Reading an antibody interface one replacement at a time

One lysine gives this binding site its character. It is a positively charged side chain on a helix of the target, and in the starting model it is met by acidic side chains from both antibody chains. The target is an antibiotic biosynthesis monooxygenase from Streptosporangiaceae, and the binder is an antibody Fv, a heavy and a light variable domain. Every structure and every binding outcome here is computed, not measured, and any of them could be mistaken.

Target sequence: MTVRVLLRYRGSEDEIGAAFHTISRKLQGTPGLLGSELWRDIGDSRAFVVSSEWTSREAFDTWERGPDHKATTQPLRPYHDSAGGRAFELVEVVAAYR

Starting design: VH: EVKLVESEGGLVQPGSSMKFSCTASGFYFEFEDMAWVRQVPGKGLEWVANISHNGGDIDYLDSLKSRFIISRDNAKNILYLQMSSLKSEDTATYYCARLDLAYYFEYWGQGTTLTVSS VL: DIVMTQSQKFMSTSVGDRVSVTCKASQNVPGYVAWYQQKPGQSPKALIYSTSNRASGVPDRFTGSGSGTDFTLTINNVQSEDLAYFCQQYHNDVITFGGGTKLEIK

Structure prediction before any mutation:
């Protein structure tokens, strides 16, 4: 089953946007990564979410345990926002309509 | 409410081993990086080790990594610190802490005191 | 390892004052600088992360600033209690703390 990984950030759109693009270029070709999006909260222009889609939890776990994870994600880490009570969210897609 | 509770400390002799545990509640432990930080009497704070949410990434203070082992049990929501070959300089209050992805200690336990003395 | 130096171990002040607690790194650090408050007999509490961001629930009278080797915690409207403040940095998988600064409230 596919999973979504959500991380929350706070800061300027220009800096977070540049960091997101830097990370996304490094992630091209990652096994099991289906895509990623940067979301801006409509009600708070400094609040952002990165949503990534993975073919399985195992694919995400394998990448996260890999040697490049820490360095690849570094550009966004200073902006991490734990206000939601978790470092990140991991959810399984149990139903979808398209 | 986030709650981090370290196991009881003690008085031990040099060369002894000891294991601290930290029981976590009030948050999803398996999604959070965790750490041990110690405070030496009359001195400041010293980072000991940290471990990623899934146990895949572990960092130690270099001077301690030959003697100290951090681990976690996500099924039981427990963080551990195994300490061996204890020395008088290991005397400190040891804190269990939650490590944010921005590399700061967001929540701290109440601390537990280890005294290493002959 | 990067040494974080808080050169003033004690600072005298009064309720309502504005004080600046300084921290100097032995070499340039990235913006992963945090500040902690510790009351006597209590564990530390996070105030500032990433140099200038307030941690959750921290009042805006606490502000952080700095870059390179020089970092400052500014406390406006000092409250009544003896308190200790520690800086902390992260660089290349290593975390180090400053030695602390204690405010003495007259």

Numbering runs sequentially along each chain. The lysine is target Lys70, and heavy Asp57, heavy Asp59 and light Asp93 all form salt bridges with it in the starting model. Around it the antibody also meets target Glu64, Arg65, Gln74, Arg77, Pro78, His80, Arg86 and Phe88. In each trial, replacements are made to the best design so far, called the parent. Try to answer each question before reading on.

Q: Trial 1 starts from the original design. What does heavy H53D, in CDR-H2, do to predicted binding?

A: Nothing; the two are predicted to rank about the same, and the parent stays. His53 hydrogen-bonds to target Glu64 and rests against Glu64 and Phe88. Asp53 loses those contacts and puts a negative charge near the negative Glu64. That looks unfavorable, so the contacts don't explain why the prediction holds level.

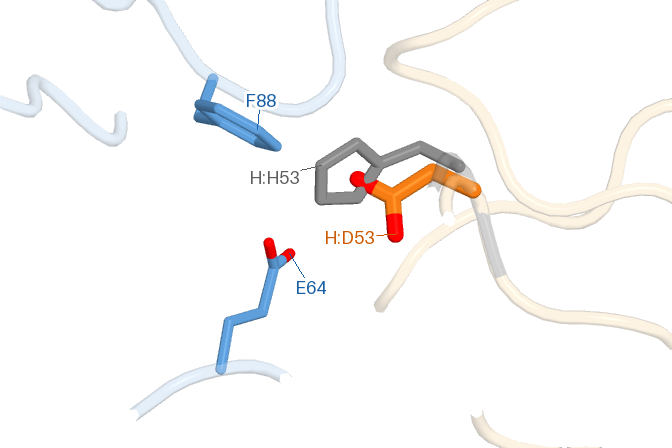
Heavy H53D, with target Glu64 and Phe88; the old side chain is gray, the new one orange and the target's residues blue. The close-ups each come from a single predicted structure, whose polar contacts are dashed; the discussion ignores those that don't recur across predictions.

Q: Trial 2 makes light Y49W, at a framework position. Which is predicted to bind more tightly, the variant or the parent?

A: Neither; they look equivalent, and the parent is kept. Tyr49 only grazes target Pro78 and His80, while Trp49 lies against Tyr79, His80 and Asp81. The larger ring finds more to touch, but the added contact brings no predicted gain.

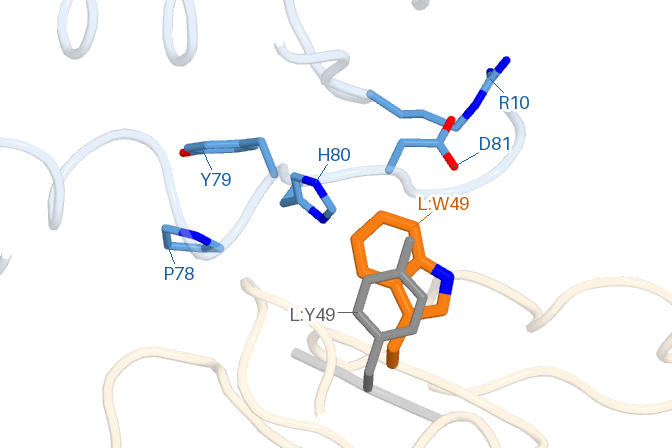
Light Y49W, with target Arg10, Pro78, Tyr79, His80 and Asp81.

Q: Trial 3 makes light S50K, in CDR-L2. Is predicted binding weaker than the parent's, or stronger?

A: Weaker, and by a large margin, so the parent is unchanged. The side chain of Ser50 hydrogen-bonds to the backbone of target Pro78. The model cannot place Lys50 reliably, so that contact can't be counted on. A likely reason is size: a long, charged chain replaces a small one.

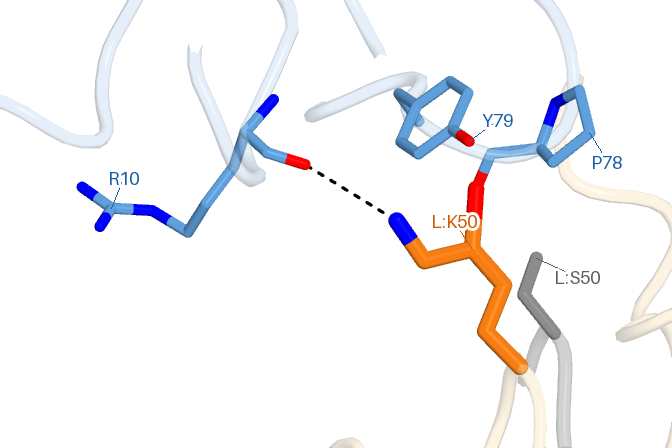
Light S50K, with target Arg10, Pro78 and Tyr79.

Q: Trial 4 makes light G31M, in CDR-L1. Is it an upgrade?

A: Yes, a predicted upgrade, and G31M joins the parent. Gly31 has no lasting contact with the target, whereas Met31 lies against Pro78. A nonpolar side chain meeting a nonpolar proline plausibly helps. Two contacts also appear elsewhere: heavy Phe31 now touches target Arg86, and heavy Tyr103 hydrogen-bonds to Gln74.

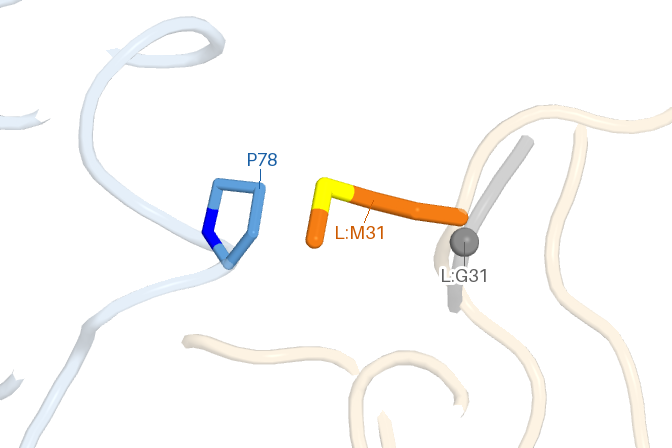
Light G31M, with target Pro78.

Q: Trial 5 makes two replacements in CDR-H3, heavy Y104S and heavy E106R. What happens to predicted binding?

A: Decline, and a steep one; neither replacement is kept. Tyr104 had only a faint contact with target Ser82, and Ser104 has none that lasts. Arg106 still reaches Ser82, now hydrogen-bonding to its backbone. The clearer losses are elsewhere: the hydrogen bonds from heavy Asp100 to His80 and from heavy Tyr103 to Gln74. Reversing the charge at position 106 may disturb the loop, but the trial can't say which replacement does the harm.

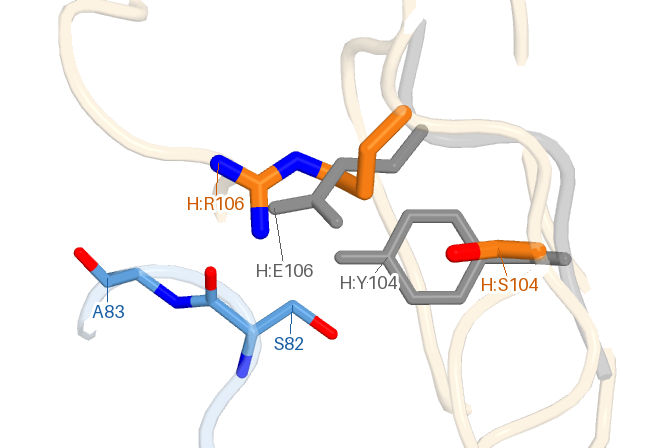
Heavy E106R and Y104S, with target Ser82 and Ala83.

Q: Trial 6 returns to heavy position 53, this time with H53Y. Which is predicted to bind more tightly, the variant or the parent?

A: The parent does, so His53 remains. Tyr53 keeps the hydrogen bond to target Glu64 and still lies against Glu64 and Phe88. Nearby, however, heavy Asn54 loses its packing against Arg65. The bulkier tyrosine may crowd its neighbor, though the contacts alone don't settle it.

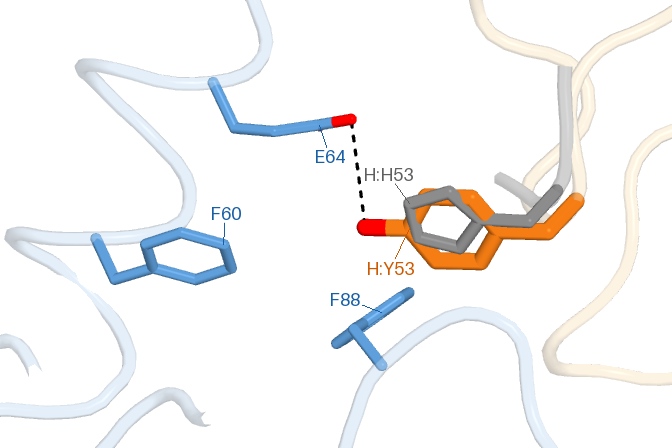
Heavy H53Y, with target Phe60, Glu64 and Phe88.

Q: Trial 7 pairs heavy F31Y, in CDR-H1, with heavy G56S, in CDR-H2. Is predicted binding weaker than the parent's, or stronger?

A: Stronger, most likely, and both replacements join the parent. Tyr31 stays against target Arg86 and Phe88, just as Phe31 did. Ser56 gains a real contact with Arg65, which Gly56 only brushed. Glycine has no side chain to offer, so the serine may contribute, but the gain belongs to the pair and can't be divided.

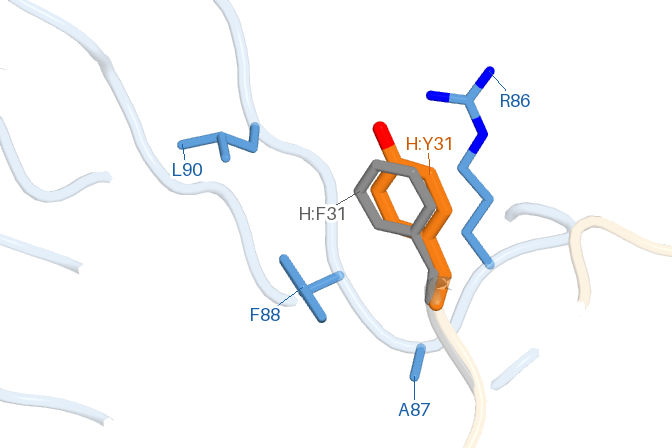
Heavy F31Y, with target Arg86, Ala87, Phe88 and Leu90.

Q: Trial 8 makes light N53R, in CDR-L2. Is it an upgrade?

A: No, more of a sidegrade by prediction, and the parent stands. Asn53 makes only slight contact with target Pro78. Arg53 hydrogen-bonds to the backbone of Arg10, but it also brings its positive charge close to that of Arg46. The new bond and the repulsion may roughly cancel.

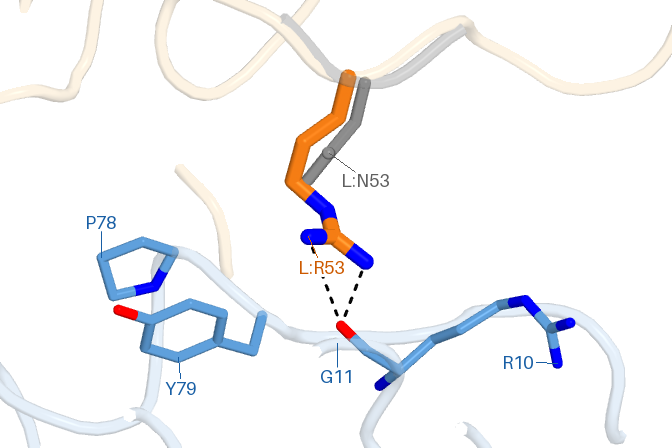
Light N53R, with target Arg10, Gly11, Pro78 and Tyr79.

Q: Trial 9 makes heavy D59N, in CDR-H2. What is the predicted effect on binding?

A: None to speak of, so Asp59 stays. Asp59 has a salt bridge with target Lys70; the uncharged Asn59 gives it up and leaves only a glancing contact. Heavy Asp57 and light Asp93 also pair with Lys70, so they may cover for the missing charge.

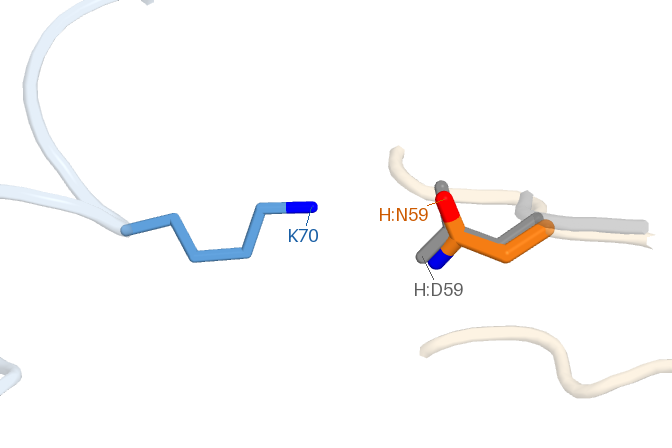
Heavy D59N, with target Lys70.

Q: Trial 10 makes light Y32D, in CDR-L1. Which is predicted to bind more tightly, the variant or the parent?

A: Neither; they come out about equal, and the parent keeps Tyr32. That tyrosine hydrogen-bonds to target Gln74, both side chain and backbone, and rests against Arg77 and Pro78. Asp32 has only weak contact with Gln74 and Pro78. So much contact lost at so little predicted cost suggests that those hydrogen bonds add little here.

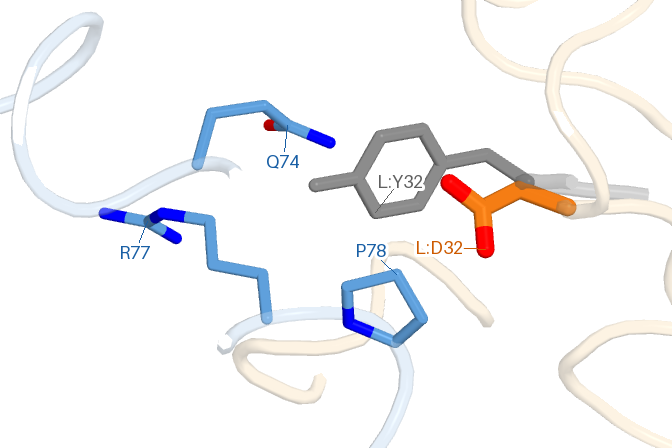
Light Y32D, with target Gln74, Arg77 and Pro78.

Q: Trial 11 combines heavy Y31Q, in CDR-H1, with heavy D59Y, in CDR-H2. Is predicted binding weaker than the parent's, or stronger?

A: Weaker, most likely, and by a wide margin; the parent is untouched. Gln31 keeps target Phe88 but loses Arg86, and it is no longer aromatic. Tyr59 has a hydrogen bond to Lys70 where Asp59 had a salt bridge. The salt bridge from heavy Asp57 to Lys70 disappears too, as do the contact of heavy Ser56 with Arg65 and the hydrogen bond of heavy Tyr103 to Gln74. Weaker charge pairing at Lys70 may matter, but the two replacements can't be separated.

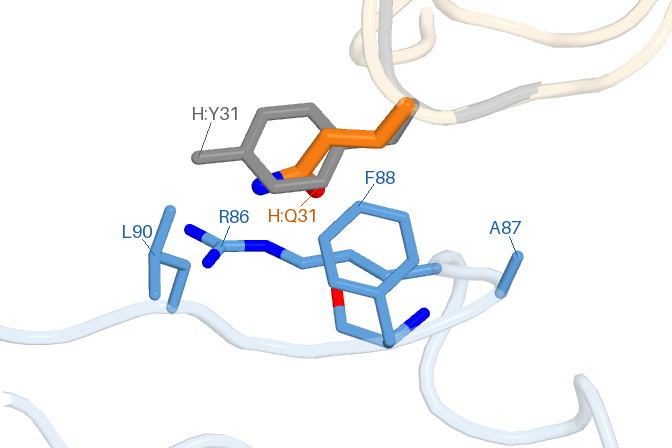
Heavy Y31Q, with target Arg86, Ala87, Phe88 and Leu90.

Q: Trial 12 makes heavy D59E. Is it an upgrade?

A: No, a sidegrade by prediction, and the parent keeps its aspartate. Glu59 carries the same negative charge on a slightly longer side chain, and it forms the same salt bridge with target Lys70. Like for like, an even result is unsurprising.

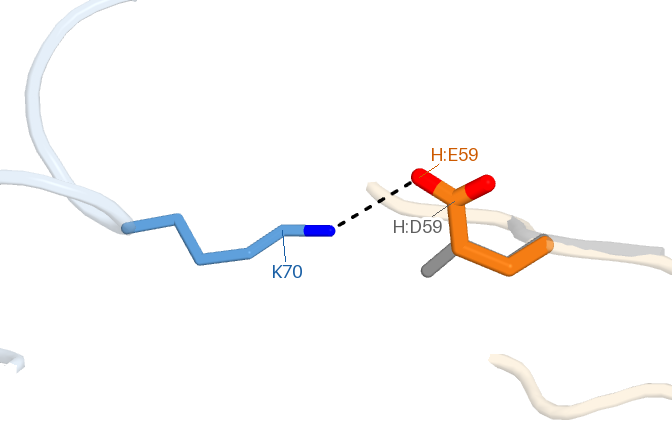
Heavy D59E, with target Lys70.

Q: Trial 13 makes light Y32L. What is the predicted effect on binding?

A: None; the ranking is about level and Tyr32 remains. Leu32 gives up the hydrogen bonds to target Gln74 and the contact with Arg77, keeping only Pro78. Light Met31 loses its contact with Pro78, while heavy Leu101 gains one with Arg77. The nonpolar leucine still suits the proline, which may help offset the losses.

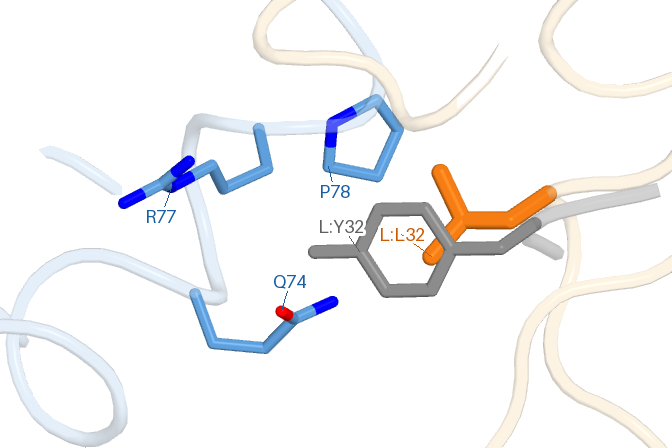
Light Y32L, with target Gln74, Arg77 and Pro78.

Q: Trial 14 makes light Y32W. Which is predicted to bind more tightly, the variant or the parent?

A: Neither; the two look equivalent, so the parent carries on. Trp32 has no hydrogen bond to target Gln74 but lies against Gln74, Arg77 and Pro78. It remains aromatic and is larger than tyrosine, yet the extra size earns nothing in the prediction.

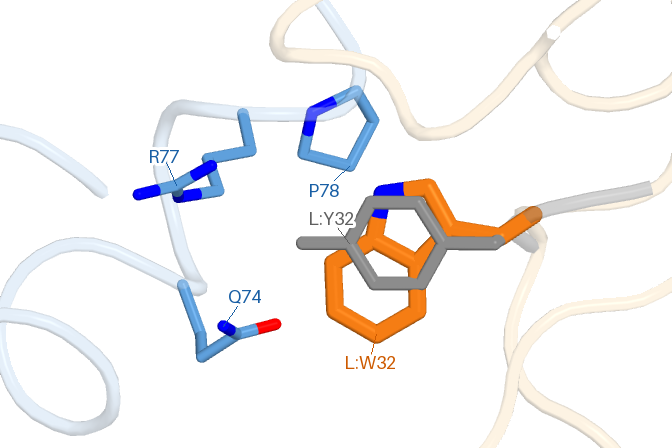
Light Y32W, with target Gln74, Arg77 and Pro78.

Q: Trial 15 makes heavy Y28W, in CDR-H1. Is predicted binding weaker than the parent's, or stronger?

A: Probably neither; the two are roughly equal, and Tyr28 stays. Both side chains lie against target Arg86. One aromatic ring takes over from another, which fits the level result.

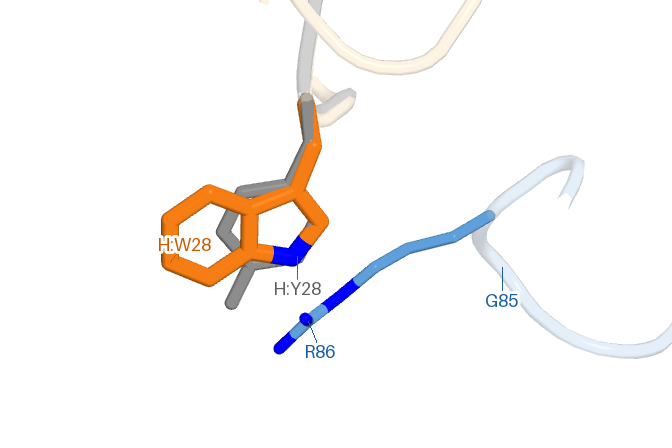
Heavy Y28W, with target Gly85 and Arg86.

Q: Trial 16 makes light Y32F. Is it an upgrade?

A: Yes, an upgrade by prediction, and Phe32 enters the parent. It drops both hydrogen bonds to target Gln74 but keeps Arg77 and Pro78. Phenylalanine is less polar than tyrosine and smaller than tryptophan, a combination that may suit this spot, though the contacts don't show why it alone should gain.

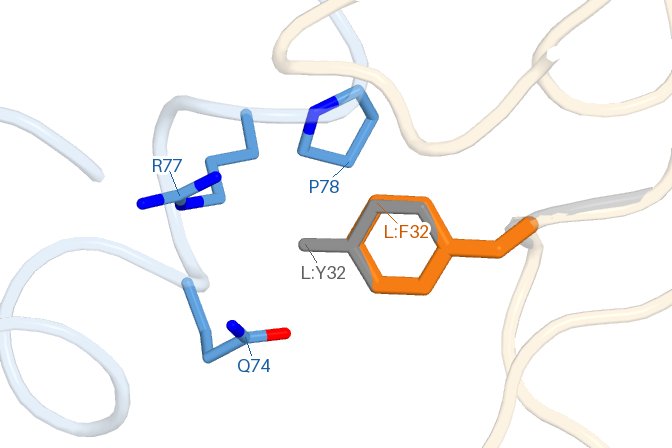
Light Y32F, with target Gln74, Arg77 and Pro78.

Q: Trial 17 makes two neighboring replacements in CDR-H3, heavy L101M and heavy A102G. What happens to predicted binding?

A: Decline, and a large one, so both are dropped. Met101 keeps everything Leu101 had, including the backbone hydrogen bond to target Arg77, and adds contact with Leu7. Gly102 loses Ala102's faint touches on Pro78 and His80. Those small losses hardly account for so large a drop, and the pair can't be split.

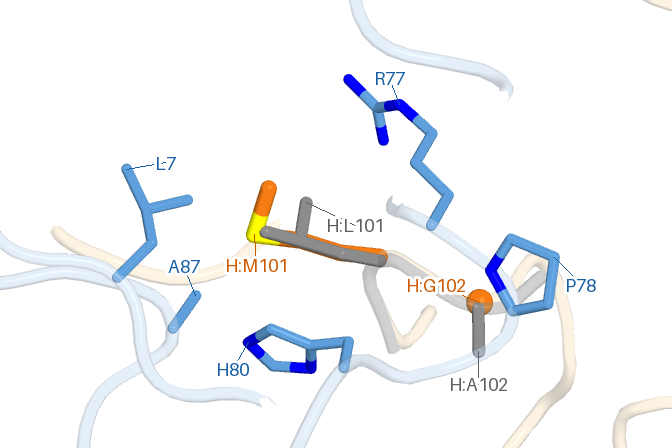
Heavy L101M and A102G, with target Leu7, Arg77, Pro78, His80 and Ala87.

Q: Trial 18 pairs heavy S56D, in CDR-H2, with light F32Y, in CDR-L1. Which is predicted to bind more tightly, the variant or the parent?

A: The parent does. Tyr32 recovers its hydrogen bonds to target Gln74, and Asp56 still touches Arg65, but heavy Asn54 loses its own contact with Arg65. F32Y simply undoes trial 16, so some predicted loss is expected from it; whether S56D adds to that is unknown.

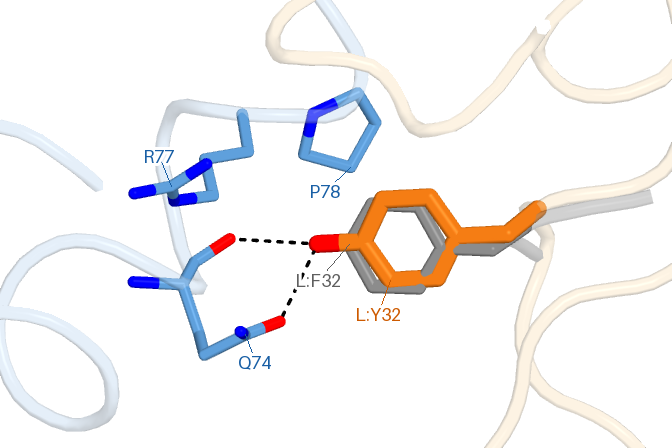
Light F32Y, with target Gln74, Arg77 and Pro78.

The best design overall is therefore the parent from trial 16. It carries light G31M, heavy F31Y, heavy G56S and light Y32F, and it is predicted to bind far better than the starting design.

Best design: VH: EVKLVESEGGLVQPGSSMKFSCTASGFYFEYEDMAWVRQVPGKGLEWVANISHNGSDIDYLDSLKSRFIISRDNAKNILYLQMSSLKSEDTATYYCARLDLAYYFEYWGQGTTLTVSS VL: DIVMTQSQKFMSTSVGDRVSVTCKASQNVPMFVAWYQQKPGQSPKALIYSTSNRASGVPDRFTGSGSGTDFTLTINNVQSEDLAYFCQQYHNDVITFGGGTKLEIK

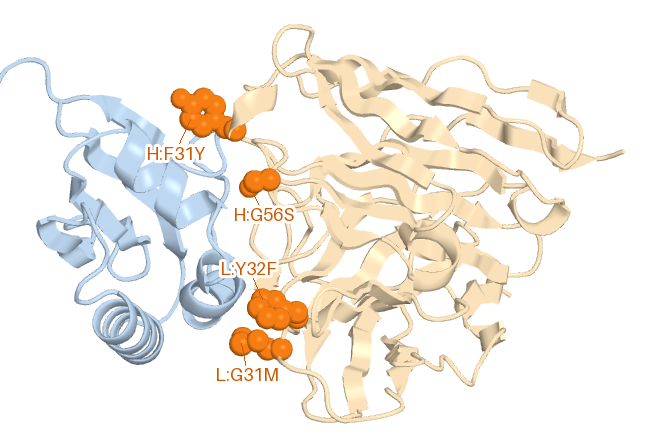
The whole final complex, target pale blue and binder pale orange, with the side chains that differ from the start as orange spheres.

What does this target want from a binder? At Lys70, the predictions favor negative charge supplied from several positions. Heavy Asp59 can become Asn or Glu at no clear cost, presumably because heavy Asp57 and light Asp93 share the work. Those two were never replaced, so their own importance is untested.

At Pro78, the predictions favor nonpolar side chains from CDR-L1: methionine at light 31 and phenylalanine at light 32. Position 32 tolerates Tyr, Asp, Leu and Trp, but none of them matches Phe, and hydrogen bonds to Gln74 don't seem worth pursuing there. Light 50 should stay small and polar; lysine is predicted to be very costly.

Near Arg86 and Phe88, an aromatic residue at heavy 31 looks sensible, and at heavy 28 Tyr and Trp serve equally. The case for Tyr31 rests on paired replacements, as does the case for Ser56 beside Arg65. At heavy 53, His is a safe choice: Asp is about equal, and Tyr is predicted to be worse.

CDR-H3 calls for caution. Both double replacements there, at 101 with 102 and at 104 with 106, are predicted to do serious harm, though which member of each pair is to blame remains open. The broader lesson is that a new contact is no guarantee: several replacements gained one and were still predicted to bind no better.